Client: The target is UDP-glucose 4-epimerase: MAIKRLLVTKAAAEVIEQLKKENGELVFNQSGGCCDGTAPMCYAKSDFYVPSRNVKMGEICGCEFFIDKEQFEYFRHTEITIDVKEEKAAFGNSFSLEIDLGYQFITKSRIFTDEEYKEIEKDNL

The starting nanobody is: QLQLVESGGGLVQAGGSMRLSCAASRNIINYGAGWHRQAPGKQRELVAKILIKRIYYADSVKGRFTISRDNTKNTVYLQMNSLKVEDTAVYYCAAHDFASGRQYWGQGTQVTVSS

Here is the predicted structure of the unmutated complex.
């Protein structure tokens, strides 16, 4: 039985699969520190070194998703869904791979129910 | 804290060449770097970016512009050849810290291409 913390929409998964074809293995990293956005960044795995403070929050489409461990405490009670929107201007996330295809990954979140949170904590043993 | 300072802009005739430089206040070897531009009344657009292993160019500049970096000088360059009037814009240097997701911008340098 598995309650998943990290989910992906069909639309985002299609963009991720296209990026894999063009770039090889991918990795996702949520920014740490004082950033305003909650958007995940998508990089080719060869361009990314996991910071020592970051932990793996989960996987989407076979790609690892990292987050700063202090930032993760902020999301510990939260289900996170990775979605995508069309983005025709190269603002903001210009170093995130999906911008090159005219997209931007975004997060949607909800708080787990108490029952869901108890289940997710059992699986983190 | 990372600071970026662009230089090398100015006035140039169409068909000419110009090299922009972006000096970083510290080592950026593990950062992505790039150049963006904004023409009057238009949105800022990516021109070129250089990642750890890969380089990307906008279609409008491919074959004419070359991005490079010298990690011993903490400097990113944009060599612009065969310049056109439509290349007229303020050019901004950007650096992207892959670890934090933080992005840094320079103040910009004006490039004006006259016919």
């Amino acid at each position: 039985m598995a309650i998943k913390r990290l989910l992906v929409t069909k639309a985002a998964a299609e963009v991720i699969e296209q990026l894999k074809k063009e770039n090889g293995e991918l990795v996702f990293n949520q920014s740490g520190g004082c950033c305003d956005g909650t958007a995940p960044m998508c990089y080719a795995k060869s361009d990314f070194y996991v910071p020592s403070r970051n932990v793996k929050m989960g996987e989407i489409c076979g790609c690892e998703f990292f987050i700063d461990k202090e930032q993760f405490e902020y999301f510990r009670h939260t289900e996170i869904t990775i979605d995508v929107k069309e983005e025709k201007a190269a603002f903001g996330n210009s170093f995130s791979l999906e911008i090159d295809l005219g997209y931007q990954f975004i997060t949607k979140s909800r708080i787990f129910t108490d029952e869901e949170y108890k289940e997710i904590e059992k699986d983190n043993l | 804290q990372l600071q970026l300072v662009e230089s090398g802009g100015g006035l140039v005739q169409a068909g000419g060449s110009m090299r922009l430089s972006c000096a970083a206040s510290r080592n950026i070897i593990n950062y992505g770097a790039g150049w963006h531009r904004q023409a009057p009344g238009k949105q800022r657009e990516l021109v070129a970016k250089i990642l750890i292993k890969r380089i990307y160019y906008a279609d409008s500049v491919k074959g004419r512009f070359t991005i490079s970096r010298d990690n011993t000088k903490n400097t990113v360059y944009l060599q612009m050849n065969s310049l056109k009037v439509e290349d007229t814009a303020v050019y901004y240097c950007a650096a992207h810290d892959f670890a934090s997701g933080r992005q840094y911008w320079g103040q910009g340098t004006q490039v004006t291409v006259s016919s």

Where is the site?

Consultant: It lies mostly on target loops, including S31 and G32, F48 and Y49, and F91 through F95, with strand residue Y43 and helical D47 alongside. Numbering is sequential along each chain, not by an antibody scheme. All structures and shifts in binding here are computed, and none is confirmed by measurement.

Client: Is the H96I variant, in CDR3, worse at binding than the start?

Consultant: Yes, it is predicted to be worse. Neither design has a reliable pose, so contacts cannot explain it. The start remains our baseline, the design to beat.

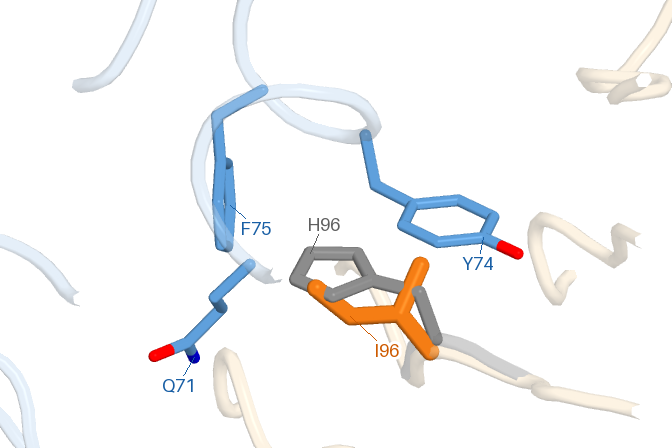
H96I near target Q71, Y74 and F75, with the old binder overlaid on the new pose (old side chain gray, new orange, target blue). These views use one predicted model apiece and draw its polar contacts as dashes; the description keeps to bonds found in a majority of the models.

Client: Your verdict on Q103H, also in CDR3: tighter, looser or the same?

Consultant: Looser, by prediction. A ring replaces a flexible amide, but the binder's placement stays too uncertain to say why that hurts.

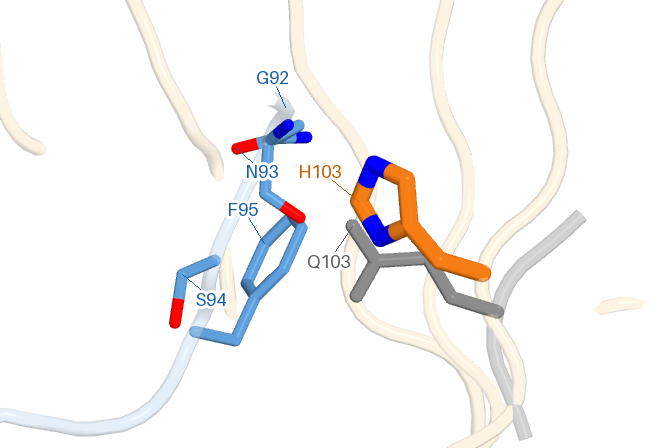
Q103H beside target G92, N93, S94 and F95.

Client: Would H96L be preferred over the baseline?

Consultant: No, the baseline is expected to bind better. Like isoleucine, leucine removes a polar aromatic ring and leaves the pose unresolved.

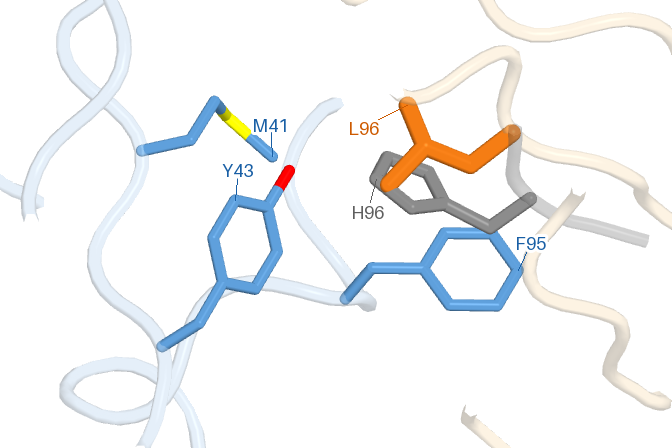
H96L with target M41, Y43 and F95.

Client: Does R54N, in CDR2, bind worse?

Consultant: No, it is predicted to bind far better, and becomes the baseline. A credible pose now emerges, with binder N54 resting against target D47 and hydrogen bonding to it through both backbone and side chain. A short amide may fit this close arrangement better than a long arginine, despite arginine's complementary charge.

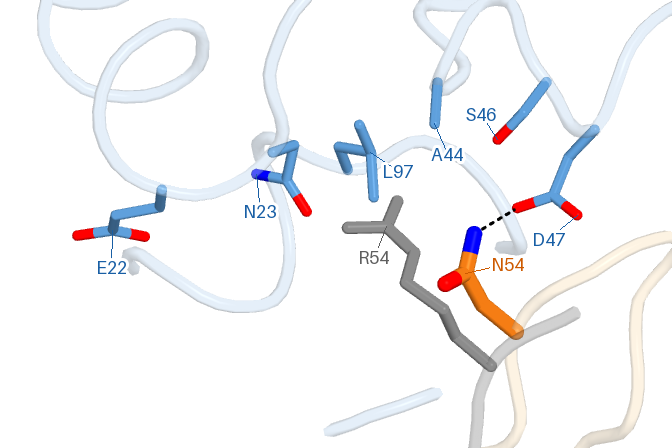
R54N near target N23, A44, S46 and D47.

Client: With that carried forward, is H96F tighter, looser or the same?

Consultant: About the same in the model, so histidine stays. Both rings touch target Y43 and F95; phenylalanine trades the hydrogen bond to Y43 for contact with target M41, while other hydrogen bonds come and go. A flat ring may be what matters, though the aliphatic variants come from a different background.

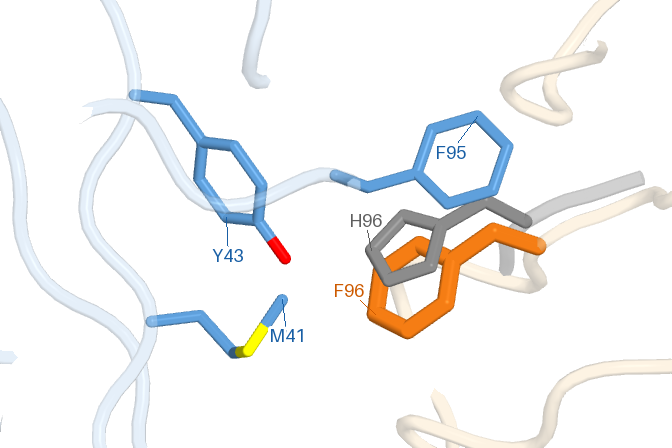
H96F with target M41, Y43 and F95.

Client: Would you prefer N54F for engaging the target?

Consultant: No, the baseline's predicted binding is far better. Phenylalanine cannot make asparagine's side-chain hydrogen bond to target D47, and the pose becomes unreliable. As with arginine, bulk seems unwelcome here.

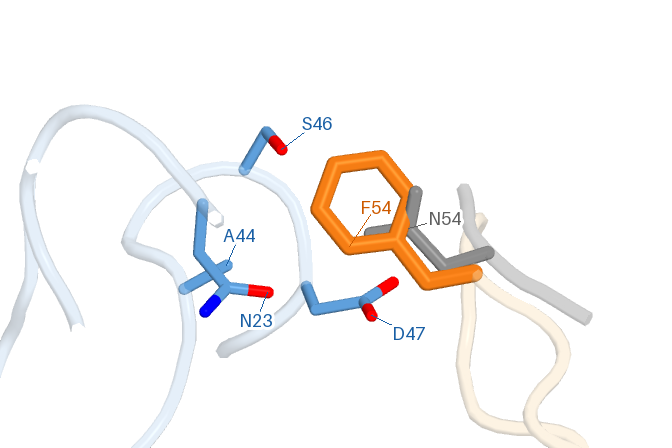
N54F near target N23, A44, S46 and D47.

Client: Is I52K, in CDR2, worse than the baseline?

Consultant: No, its computed binding is better, and it is carried forward. Lysine still lies against target D47 and Y49, though the backbone hydrogen bond to D47 goes. Binder Y56 gains a hydrogen bond to that aspartate, while binder K49 loses its salt bridge to target D100. These trades leave the cause unclear.

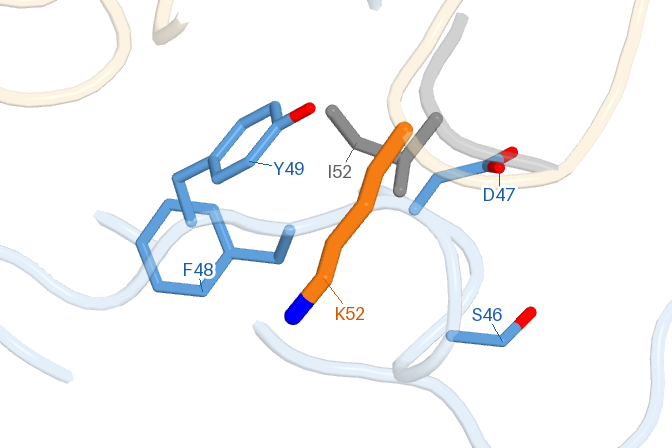
I52K beside target S46, D47, F48 and Y49.

Client: What is the verdict on A94M, at the base of CDR3?

Consultant: Looser, as modelled. Alanine only grazes target F95, while methionine presses against it. Despite polar gains elsewhere, binder H96 loses its packing against target Y43, binder Q103 leaves target F95, and binder Y56 loses its bond to target D47. The longer side chain may crowd its neighbours.

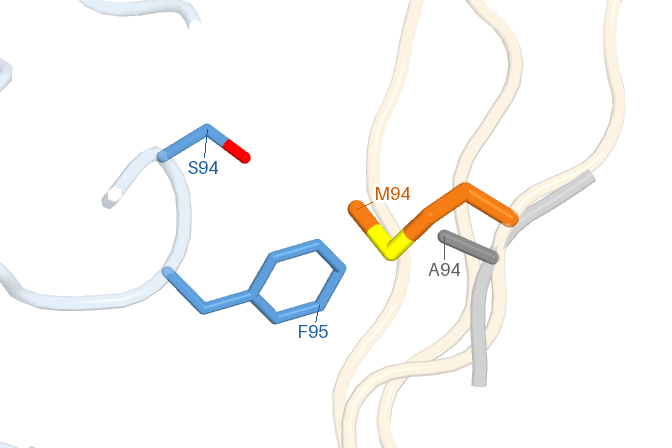
A94M with target S94 and F95.

Client: Would Q103F be the better choice?

Consultant: No, the baseline is predicted to bind better. Glutamine touches target F95 and hydrogen bonds to the backbone of target N93. Phenylalanine spreads across target G92 through F95 without that bond. Together with histidine's result, this suggests that rings suit the position poorly, even when they touch more.

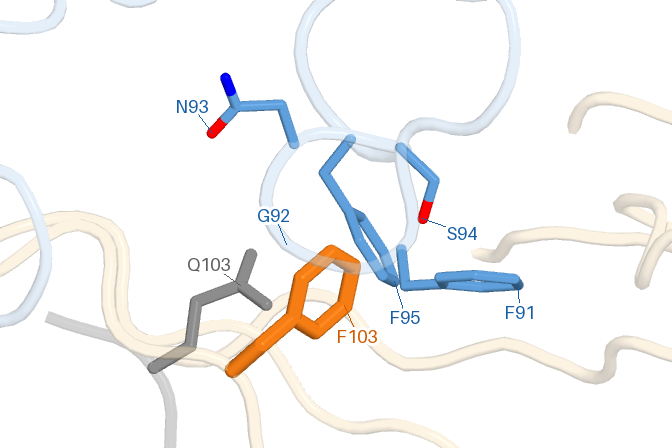
Q103F along target F91 through F95.

Client: Does F98G, in CDR3, weaken binding?

Consultant: No, the predictions are comparable, and the baseline stands. Phenylalanine lies against target Y43, F48 and Y49, its backbone bonding to target N29; glycine keeps only glancing contacts. Binder K49 regains its salt bridge to target D100 and binder W105 meets target F91, which may compensate.

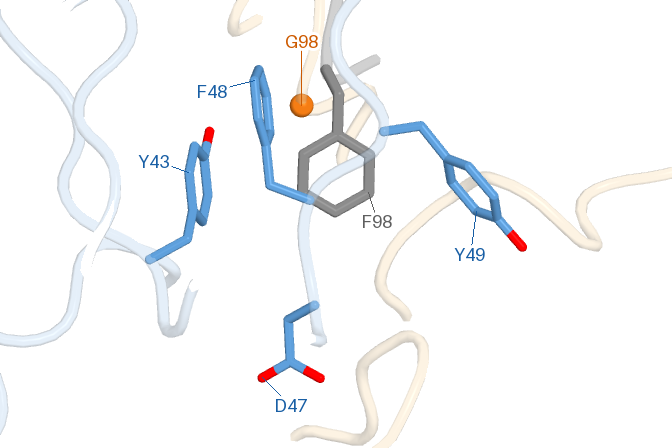
F98G near target Y43, D47, F48 and Y49.

Client: Tighter, looser or the same for K49F, in CDR2?

Consultant: Far looser, by prediction. The lysine lies against target F95, whereas the variant has no dependable pose. An aromatic neighbour on the target does not guarantee that another ring fits.

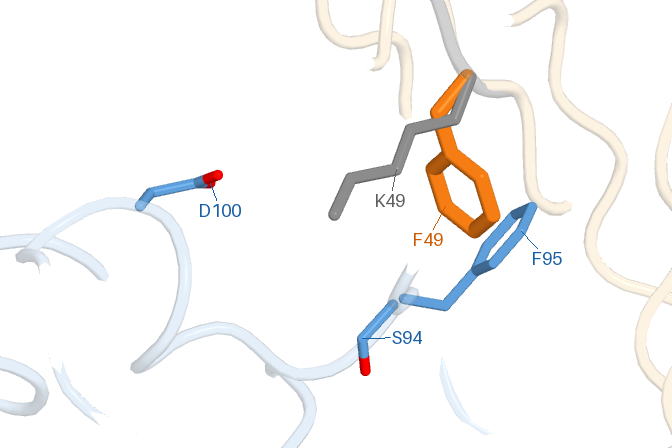
K49F overlaid on the earlier design's pose, with target S94, F95 and D100.

Client: Would G32S, in the binder's CDR1, be preferred?

Consultant: No, the baseline is expected to bind far better. Glycine just brushes target F95, and with serine the binder cannot be placed reliably. The position may need glycine's small size or its backbone freedom.

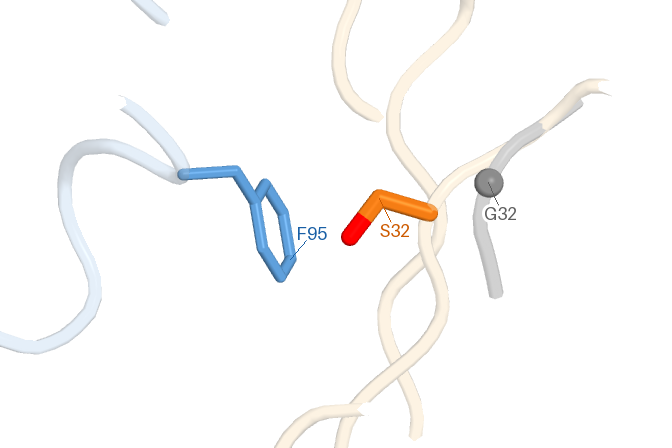
Binder G32S beside target F95.

Client: Is K49I worse than the baseline?

Consultant: Yes, far worse in the prediction. Lysine's contact with target F95 again gives way to an uncertain pose. Both replacements are hydrophobic and less flexible, so lysine's slender chain, its charged tip or both probably matter.

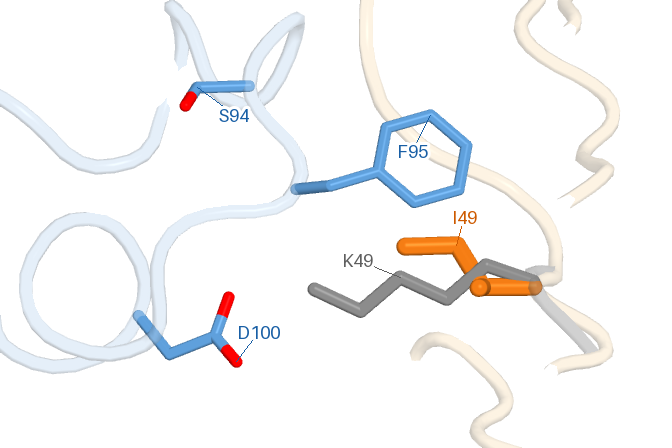
K49I overlaid on the earlier design's pose, with target S94, F95 and D100.

Client: And your verdict on Q103N?

Consultant: Tighter, as computed, making it the new baseline. Asparagine gives up the hydrogen bond to target N93 but stays against target F95, and binder A94 now settles onto that ring too. The shorter amide may allow a closer fit, and the lost bond appears dispensable.

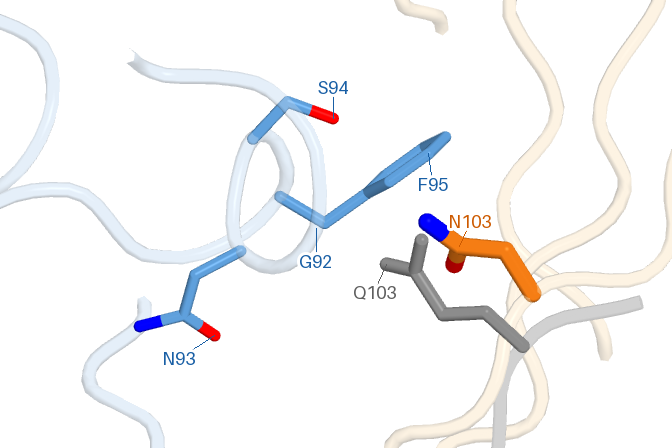
Q103N beside target G92, N93, S94 and F95.

Client: Would L51Y, in CDR2, engage the target better?

Consultant: No, predicted binding is far worse. Leucine spans target D47 and F95; tyrosine bonds to the backbone of D47 but leaves F95, and the pose shifts. New contacts form, yet binder I29 and N30 lose their hold on target Y49, and binder H36 its packing against target S94. Tyrosine is probably too large for the original arrangement.

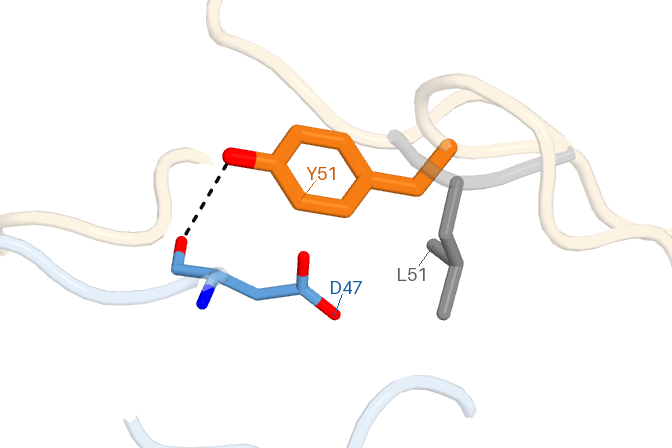
L51Y near target D47, with the old binder overlaid on the new pose.

Client: Does K52L bind worse?

Consultant: No, they are comparable in the model, so lysine stays. Leucine keeps target D47 and Y49 and adds F48, while binder I29 loses its backbone bond to target Y49. Positive charge seems unnecessary here.

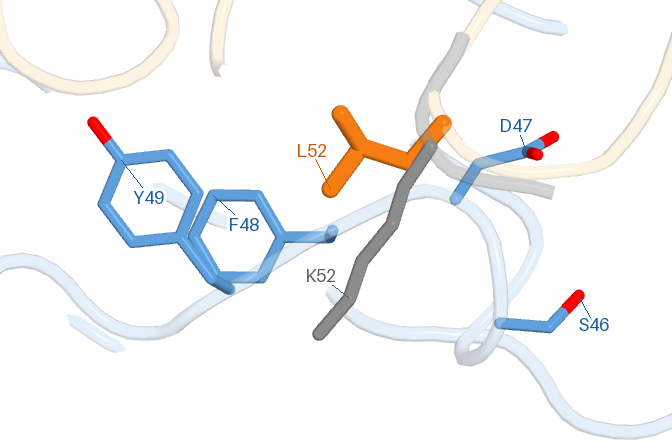
K52L beside target S46, D47, F48 and Y49.

Client: Is binder G32N tighter, looser or the same?

Consultant: Far looser, by prediction. Asparagine makes fuller contact with target F95 than glycine does, but binder I29, H36 and Y56 lose interactions with target Y49, S94 and D47, respectively. As with serine, adding a side chain seems to disturb the wider fit.

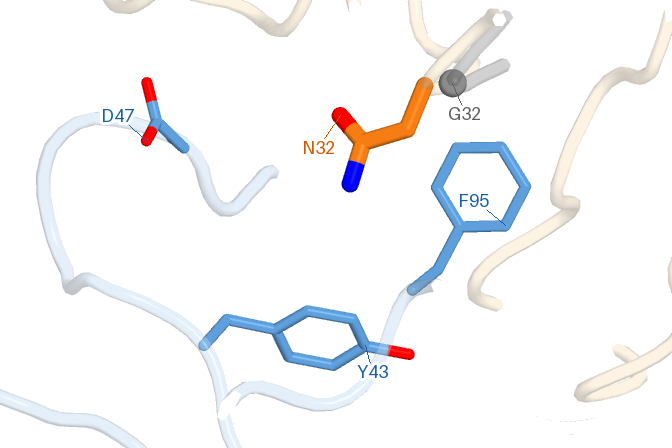
Binder G32N with target Y43, D47 and F95.

Client: Would K52N be preferred?

Consultant: No; neither is predicted to bind better, and lysine remains. Asparagine keeps the contacts with target D47 and Y49 and adds hydrogen bonds to Y49 and the backbone of target S46. Such bonds may merely replace ones to water.

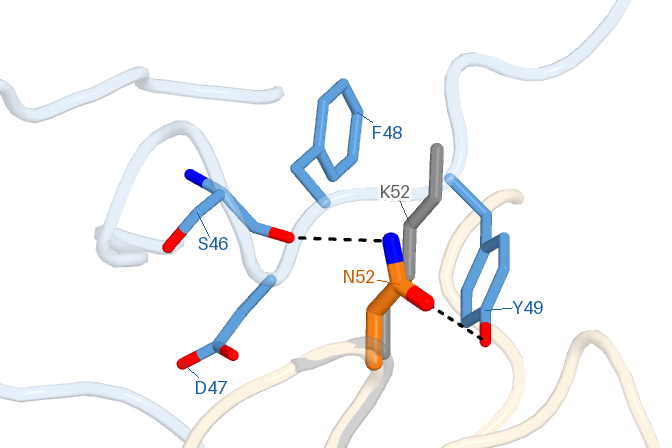
K52N beside target S46, D47, F48 and Y49.

Client: Is G101Y, in CDR3, worse than the baseline?

Consultant: Yes, its computed binding is worse. Glycine skims target S31 and M41, whereas tyrosine covers target Q30 through G32 and bonds to the backbone of target D68. These gains do not explain the result; lost loop flexibility might.

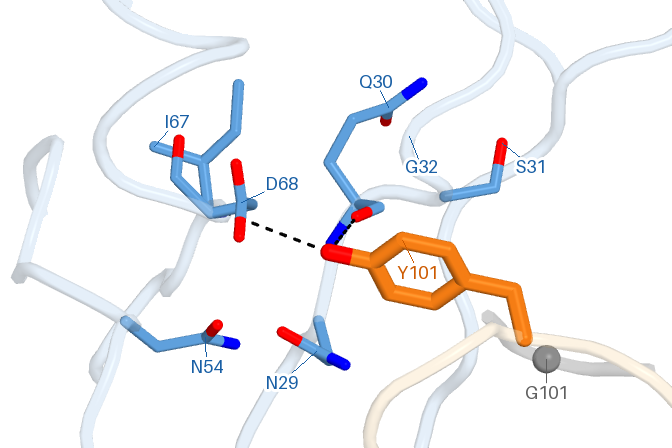
G101Y near target Q30, S31, G32 and D68.

Client: Which design ranks highest overall?

Consultant: The one carrying R54N, I52K and Q103N: QLQLVESGGGLVQAGGSMRLSCAASRNIINYGAGWHRQAPGKQRELVAKILKKNIYYADSVKGRFTISRDNTKNTVYLQMNSLKVEDTAVYYCAAHDFASGRNYWGQGTQVTVSS

It is predicted to bind far better than the start, with moderate confidence in the modelled interface.

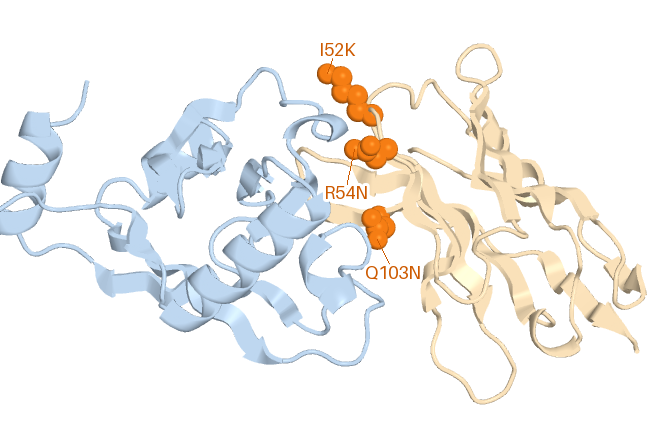
The whole final complex, target pale blue and binder pale orange, with side chains that differ from the start as orange spheres.

Client: So what does this target want from a binder?

Consultant: The predictions favor a close fit around target D47 and F95. At the first, they favor a compact polar side chain at binder position 54, where asparagine hydrogen bonds to target S46 and D47. Around the second, they favor the binder's flexible K49, medium-sized L51, tiny G32 and A94, a short amide at 103, and histidine or phenylalanine at 96.

Binder position 52 is more permissive: lysine ranks above isoleucine, and leucine and asparagine match lysine. Position 98 tolerates losing its ring. The predictions argue against arginine or phenylalanine at 54, hydrophobic replacements at 49, aliphatic residues at 96, rings at 103, and added bulk at 32, 51, 94 or 101, even where it makes new contacts.